The binder covered a largely hydrophobic surface of loops and short strands, with an arginine at either flank, on a glycosyltransferase 2-like domain-containing protein from a marine sediment metagenome. Every structure and outcome described here was computed, not measured.

Target sequence: MVYGILKLIDKSNKEIGKWDPGQIGYRELQKRNPIANPATMFRMDTVRQIGGYDEEIEHGEDYYLNLAISKRNPILYAPFIVAHYRHHSGMDSIGRDYTKWDKMIREKVLSL

Starting minibinder, 76 residues: GKKKEKLYGYVNVLSEEAKKLTIEKFKLALEIFKKGEIDEEIKKKINDYTDKYDEAIKKSNIPDTTEKFEVEVEFD

Predicted starting complex, target first:
């Protein structure tokens, strides 16, 4: 597994920030998922070893993969920008809460 | 046998060229892991891909879409 830095840009492609989780591992991932989807890559053999994708997970498939893989496998931090994320004004996400999915994912991985 | 591995990931599709460049940066990250260092050649590639990425997205107004991708690379 590899993850890196995500550059945040506005509609004019101007840099407005960075999403940089730094070097993290299983212990940090048990508490939160600081690794963004567009900044991750996995070995397919590793995904198969943890039992493949869990189709019961409607939200947080990326968190499940990050957490389950990091439990027994090394994860590599790439200290450079690997992707951009364009923020746009239509992203009014007030009230979206995936906390119950995150808790279920943590419980599933603890049983692995 | 020669080691080929399928990689799985997520990529923002801001343009087709930007997508390709993100995948190339992930391949470089694996090269860094294998070497244990970032040498001068790798630094040049990172800078080159970053410059090309910035050019590729200048004409794109597409909202971020994240795609799953699979790619085969050779290791060792």
């Amino acid at each position: 597994m590899v993850y890196g830095i995500l550059k945040l840009i506005d509609k004019s492609n101007k840099e407005i920030g960075k999403w940089d989780p730094g070097q993290i591992g299983y212990r940090e991932l048990q508490k939160r998922n600081p690794i963004a989807n567009p900044a991750t890559m996995f070995r397919m053999d590793t995904v198969r070893q943890i039992g493949g994708y869990d189709e019961e997970i409607e939200h947080g498939e990326d968190y499940y993969l990050n957490l389950a893989i990091s439990k027994r496998n090394p994860i590599l931090y790439a200290p450079f920008i690997v992707a951009h994320y364009r923020h746009h004004s239509g992203m009014d996400s007030i009230g979206r809460d995936y906390t119950k999915w995150d808790k279920m994912i943590r419980e599933k991985v603890l049983s692995l | 046998g020669k080691k080929k591995e399928k990689l799985y990931g997520y990529v923002n599709v801001l343009s087709e060229e930007a997508k390709k460049l993100t995948i190339e940066k992930f391949k470089l990250a694996l090269e860094i892991f294998k070497k244990g260092e970032i040498d001068e050649e790798i630094k040049k590639k990172i800078n080159d891909y970053t410059d090309k990425y910035d050019e590729a997205i200048k004409k794109s107004n597409i909202p971020d879409t994240t795609e799953k991708f699979e790619v085969e690379v050779e290791f060792d």

In the starting model, the binder's first strand paired with the target backbone at Phe42 and Met44. Its two helices lay over target Met41 and the stretch from Phe80 to His84, and the loop after them reached target Arg86. Each variant was made from the best design so far, called the template, and was compared with it.

K25L, in the first helix, was predicted to be tolerated. The lysine had rested against target Phe80 and Val82 and hydrogen-bonded to the backbone of Ile81. Leucine kept the nonpolar contacts but could not make that bond, while binder Asp54 gained a salt bridge to target Lys7. The loss and gain may have offset each other, and the template stayed as it was.

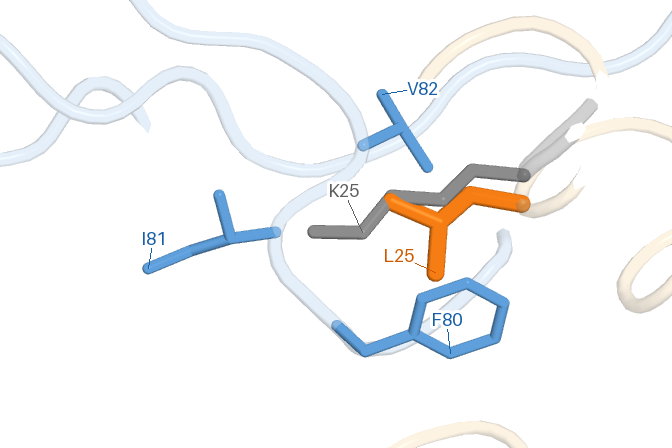
K25L beside target Phe80, Ile81 and Val82, with the old side chain in gray, the new one in orange and target residues in blue. Dashes in these pictures mark polar contacts in a single prediction; the text follows the consensus of the predictions, so the two can differ.

Y8V and D54T together scored level with the template and were not kept. On the first strand, valine preserved the backbone hydrogen bond to target Phe42 and the contacts with Phe42 and Met44, but no longer reached the target's Tyr53. In the second helix, position 54 only grazed the target as either residue. Valine suits strands, and the surviving backbone pairing may explain why the smaller side chain sufficed.

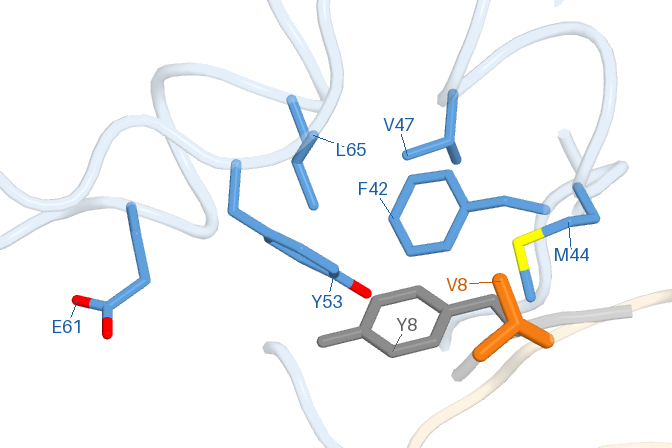
Y8V among target residues including Phe42, Met44, Val47 and Tyr53.

F33Y with K68N was neutral in silico, leaving the template unchanged. Tyrosine in the first helix met target Leu76 as phenylalanine had. Asparagine in the second strand gave up the lysine's salt bridge to target Glu61, and binder Tyr10 lost its hydrogen bond to the same glutamate. This suggested that polar contacts with that residue contributed little.

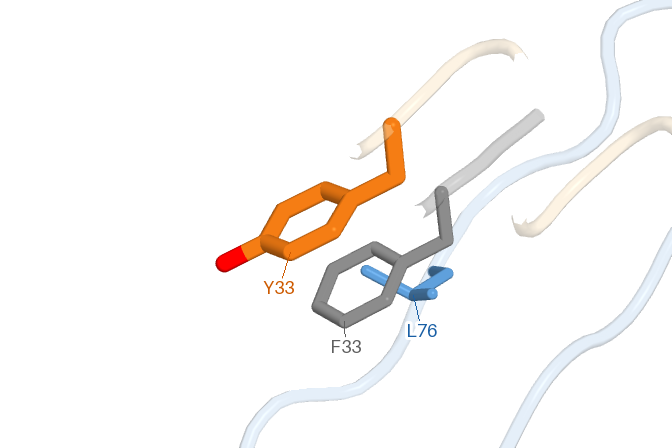
F33Y next to target Leu76.

Y53F, in the binder's second helix, was predicted to be tolerated but was not adopted. Removing the hydroxyl removed a hydrogen bond to the backbone of target His84, although the ring still leaned on that histidine. Binder Ile38 gained contact with target Pro79, while binder Tyr8 and Tyr10 lost some of their contacts. The hydroxyl appeared dispensable in this setting.

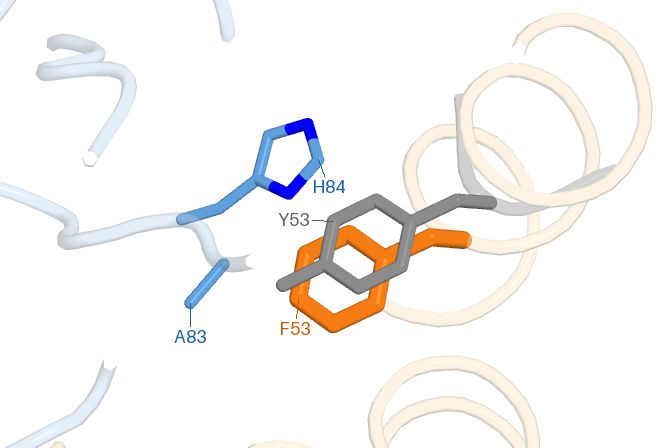
Y53F beside target Ala83 and His84.

K25G was predicted to boost binding, and this variant became the template. Glycine lost the lysine's contacts with target Ile81 and Val82 and only brushed Phe80, but binder Leu28 and Tyr49 now settled against that ring. Removing the side chain plausibly let both helices close around it, which the bulkier leucine had not allowed. The salt bridge from binder Asp54 to target Lys7 also appeared, but it had accompanied K25L without a net benefit.

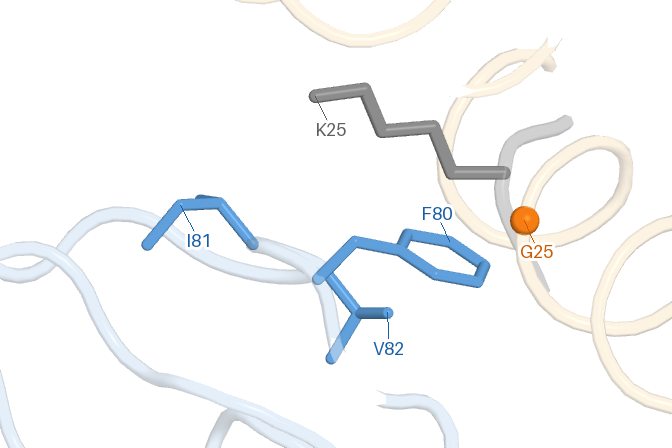
K25G beside target Phe80, Ile81 and Val82.

I62W, in the loop after the second helix, scored about the same as the new template and was set aside. Isoleucine had used its backbone to hydrogen-bond with target Arg86, whereas tryptophan lay against target Arg86 and His88. An indole can pair well with such flat side chains, but here it seemed only to replace the interaction that was lost.

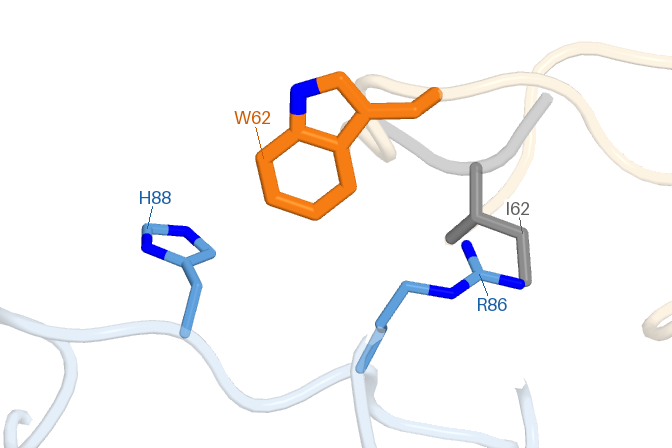
I62W near target Arg86 and His88, with the old binder laid onto the new pose.

L7Y outperformed the template in silico by a wide margin and was carried forward. Leucine on the first strand had touched target Met41 and Arg43, and tyrosine kept both while adding Phe42. Next door, binder Tyr8 gained contact with target Val47. A broad aromatic ring suits methionine and arginine side chains, so it probably covered this stretch more fully and seated the paired strand better.

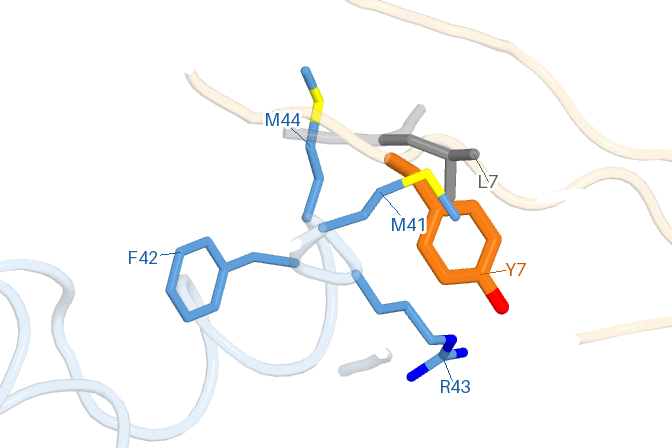
L7Y along target Met41, Phe42, Arg43 and Met44.

Y7L combined with F33L was predicted to be severely damaging, so the template kept both aromatic residues. Back at position 7, leucine again contacted target Met41 and Arg43 without reaching Phe42. Leucine at position 33 still touched target Leu76. Given the large effect of L7Y alone, the reversal could account for much of the drop, and any separate cost of F33L remained unknown.

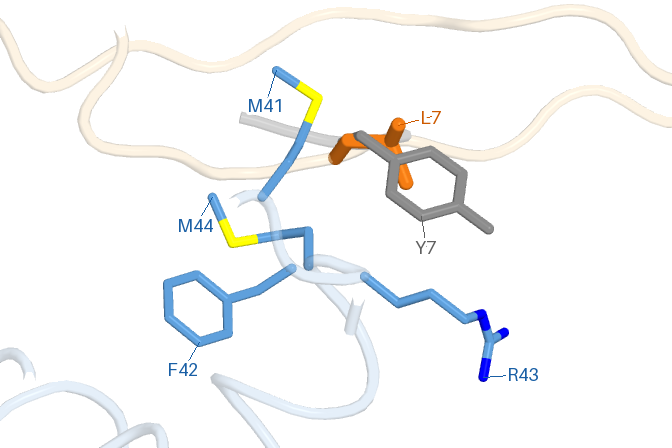
Y7L along target Met41, Phe42, Arg43 and Met44.

Y53R and D64Q together were predicted to stabilize the complex, and both entered the template. Arginine kept the tyrosine's contacts with target Ala83 and His84 and added hydrogen bonds to His84 and the backbone of Val82. In the loop, glutamine exchanged the aspartate's salt bridge with target Arg86 for a hydrogen bond to that residue's backbone, and also reached target Tyr85. Long hydrogen-bond donors may suit this exposed backbone, though neither edit could be credited alone.

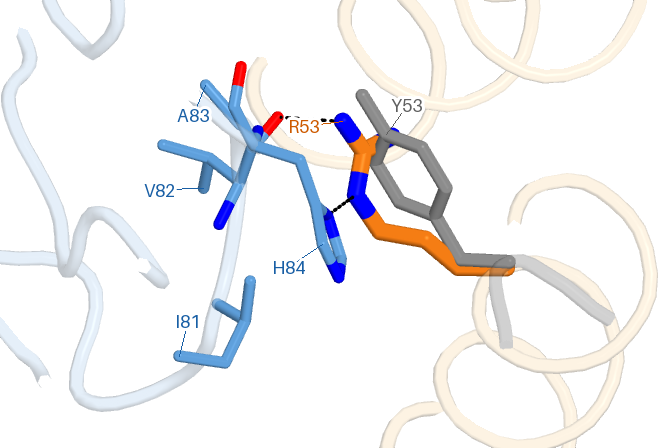
Y53R along target Ile81, Val82, Ala83 and His84.

E5M left predicted binding essentially unchanged and was not retained. Glutamate on the first strand had both lain against target Arg43 and formed a salt bridge with it. Methionine kept only the packing, which suggested that the charge pair added little, as is common where water competes for the charges.

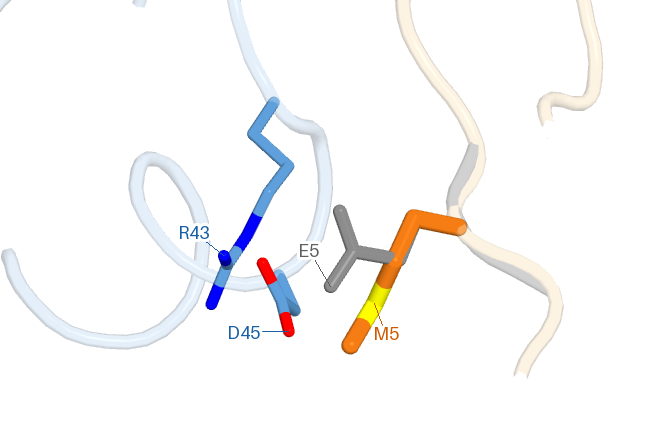
E5M near target Arg43 and Asp45.

The variant carrying F33V and I62A scored below the template and was dropped. Valine still touched target Leu76, and alanine kept the backbone hydrogen bond to target Arg86. Contacts along the first helix shifted, however: binder Phe26 lost target Val2, and binder Ala29 moved from target Ala78 to Phe80. A small, beta-branched valine may have altered how the helix sat, but a cost from trimming the loop residue could not be excluded.

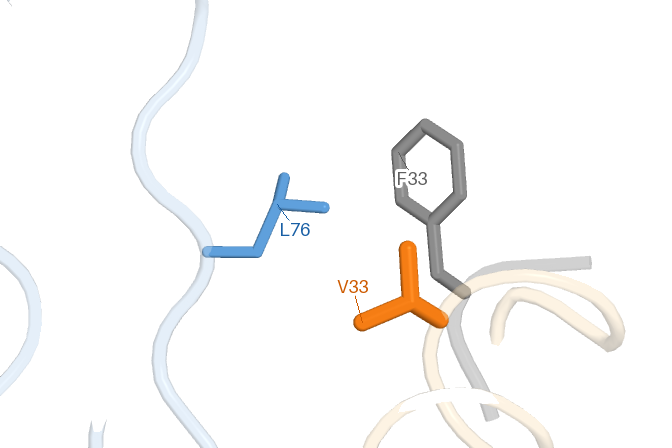
F33V next to target Leu76.

A18L, in the first helix, was predicted to be tolerated, and the template stood. Neither alanine nor leucine made lasting contact with the target, so the added hydrophobic bulk apparently had nothing to cover. A new contact between binder Ile57 and target Ile9 brought no evident benefit.

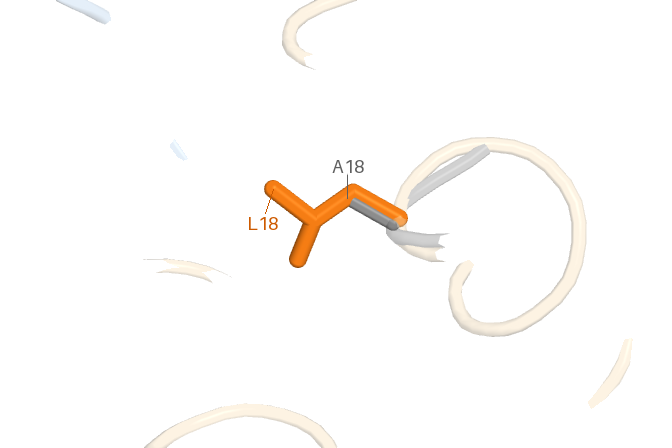
A18L, with no target residue close enough to be drawn.

A56V, in the second helix, scored on a par with the template and was not taken up. This position had no stable contact with the target before or after the edit, consistent with a modest change in size outside the interface.

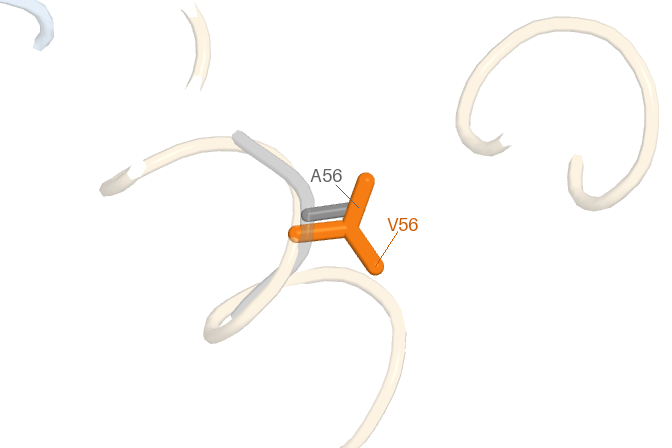
A56V, with no target residue near enough to be shown.

Pairing A18L with I32L made no appreciable difference in silico, and neither edit was kept. Binder Leu18 only skimmed target His84. At position 32, a glancing contact with target Phe80 gave way to firmer contact with Pro79. Swapping one aliphatic shape for another seemed to rearrange the edge of the interface without improving it.

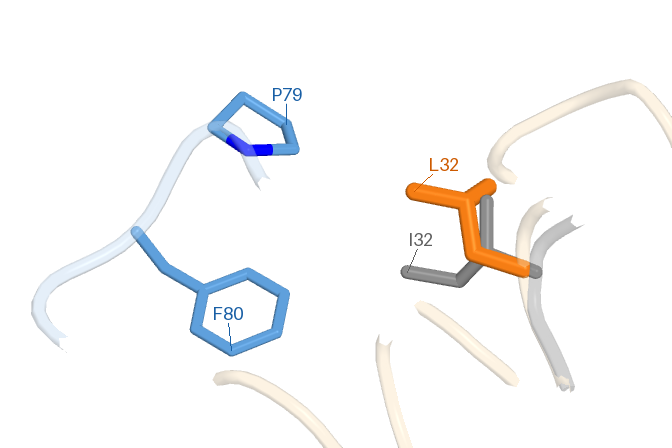
I32L beside target Pro79 and Phe80.

F26L with Q64D was predicted to diminish binding, so the template was retained. Phenylalanine in the first helix had spanned target Val2, Ala39, Thr40, Met41 and Val82, and leucine no longer reached Ala39. Aspartate stayed against target Arg86 but lost the glutamine's hydrogen bond to its backbone and the contact with Tyr85. Binder Asn12 also lost its bond to the backbone of target His84. Poorer filling of the hydrophobic patch, loss of the loop's donor, or both could have been responsible.

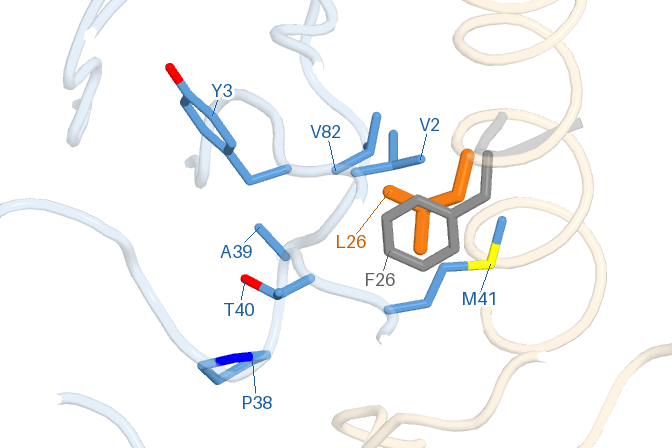
F26L among target residues including Val2, Ala39, Thr40, Met41 and Val82.

R53K matched the template in silico and did not replace it. Lysine preserved the hydrogen bond to the backbone of target Val82 and still lay against His84, but lost the bond to that histidine and the contact with Ala83. Either long, positively charged donor therefore appeared adequate here.

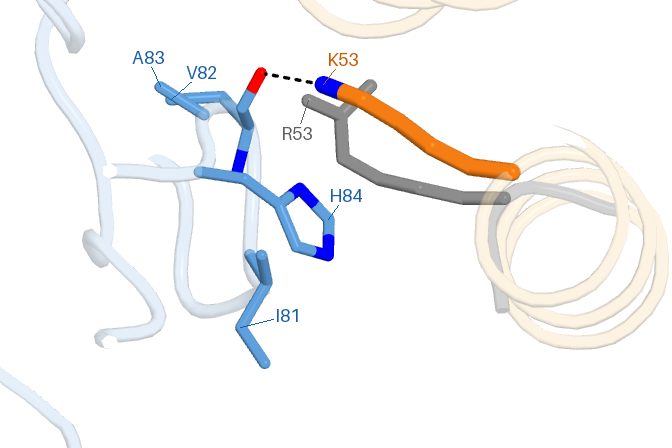
R53K along target Ile81, Val82, Ala83 and His84.

K6F, on the first strand, was predicted neither to stabilize nor to destabilize the complex and was not carried forward. Both residues rested against target Met44 and made the same backbone-to-backbone hydrogen bond with it. That bond needs no particular side chain, which probably explained why such different residues served equally well.

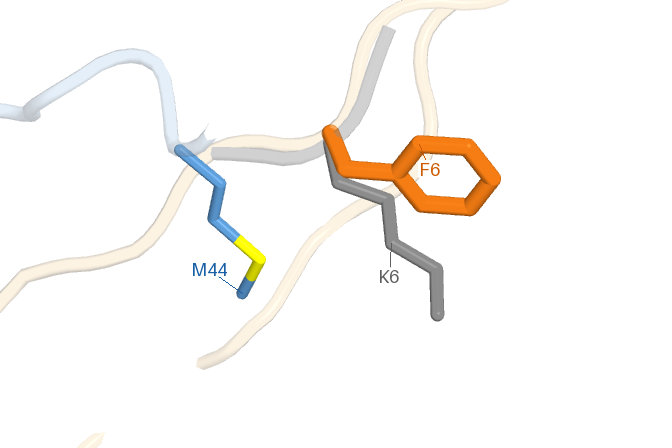
K6F next to target Met44.

The best design overall carried L7Y, K25G, Y53R and D64Q. It scored far above the starting design, and its interface was predicted with confidence.

Final sequence: GKKKEKYYGYVNVLSEEAKKLTIEGFKLALEIFKKGEIDEEIKKKINDYTDKRDEAIKKSNIPQTTEKFEVEVEFD

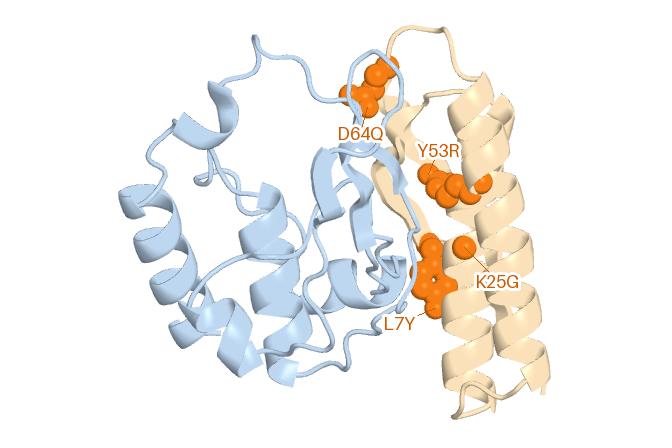
The whole final complex, with the target in pale blue, the binder in pale orange and the side chains that differ from the start as orange spheres.

Against this target, the predictions favored a first strand paired through the backbone of binder positions 6 and 8 with target Met44 and Phe42, and bearing tyrosine at position 7, the most clearly supported side-chain choice. In the first helix they favored glycine at 25, apparently leaving room for binder Leu28 and Tyr49 to join Ile46 around target Phe80. They also favored keeping phenylalanine at 26, over target Met41 and Val82, and at 33, against target Leu76, although that evidence came only from paired edits. Along target Val82 to Arg86, the preferred combination was a pair of long hydrogen-bond donors, arginine or lysine at binder position 53 and glutamine at 64.

The predictions argued against leucine at binder position 7, a long side chain at 25, and the pairs F33V with I62A and F26L with Q64D. Extra hydrophobic bulk at 6, 18, 56 or 62 earned nothing, and the salt bridges from 5 and 68 appeared expendable. Overall, they favored close aromatic coverage of the target's nonpolar surface together with hydrogen bonds to its exposed backbone.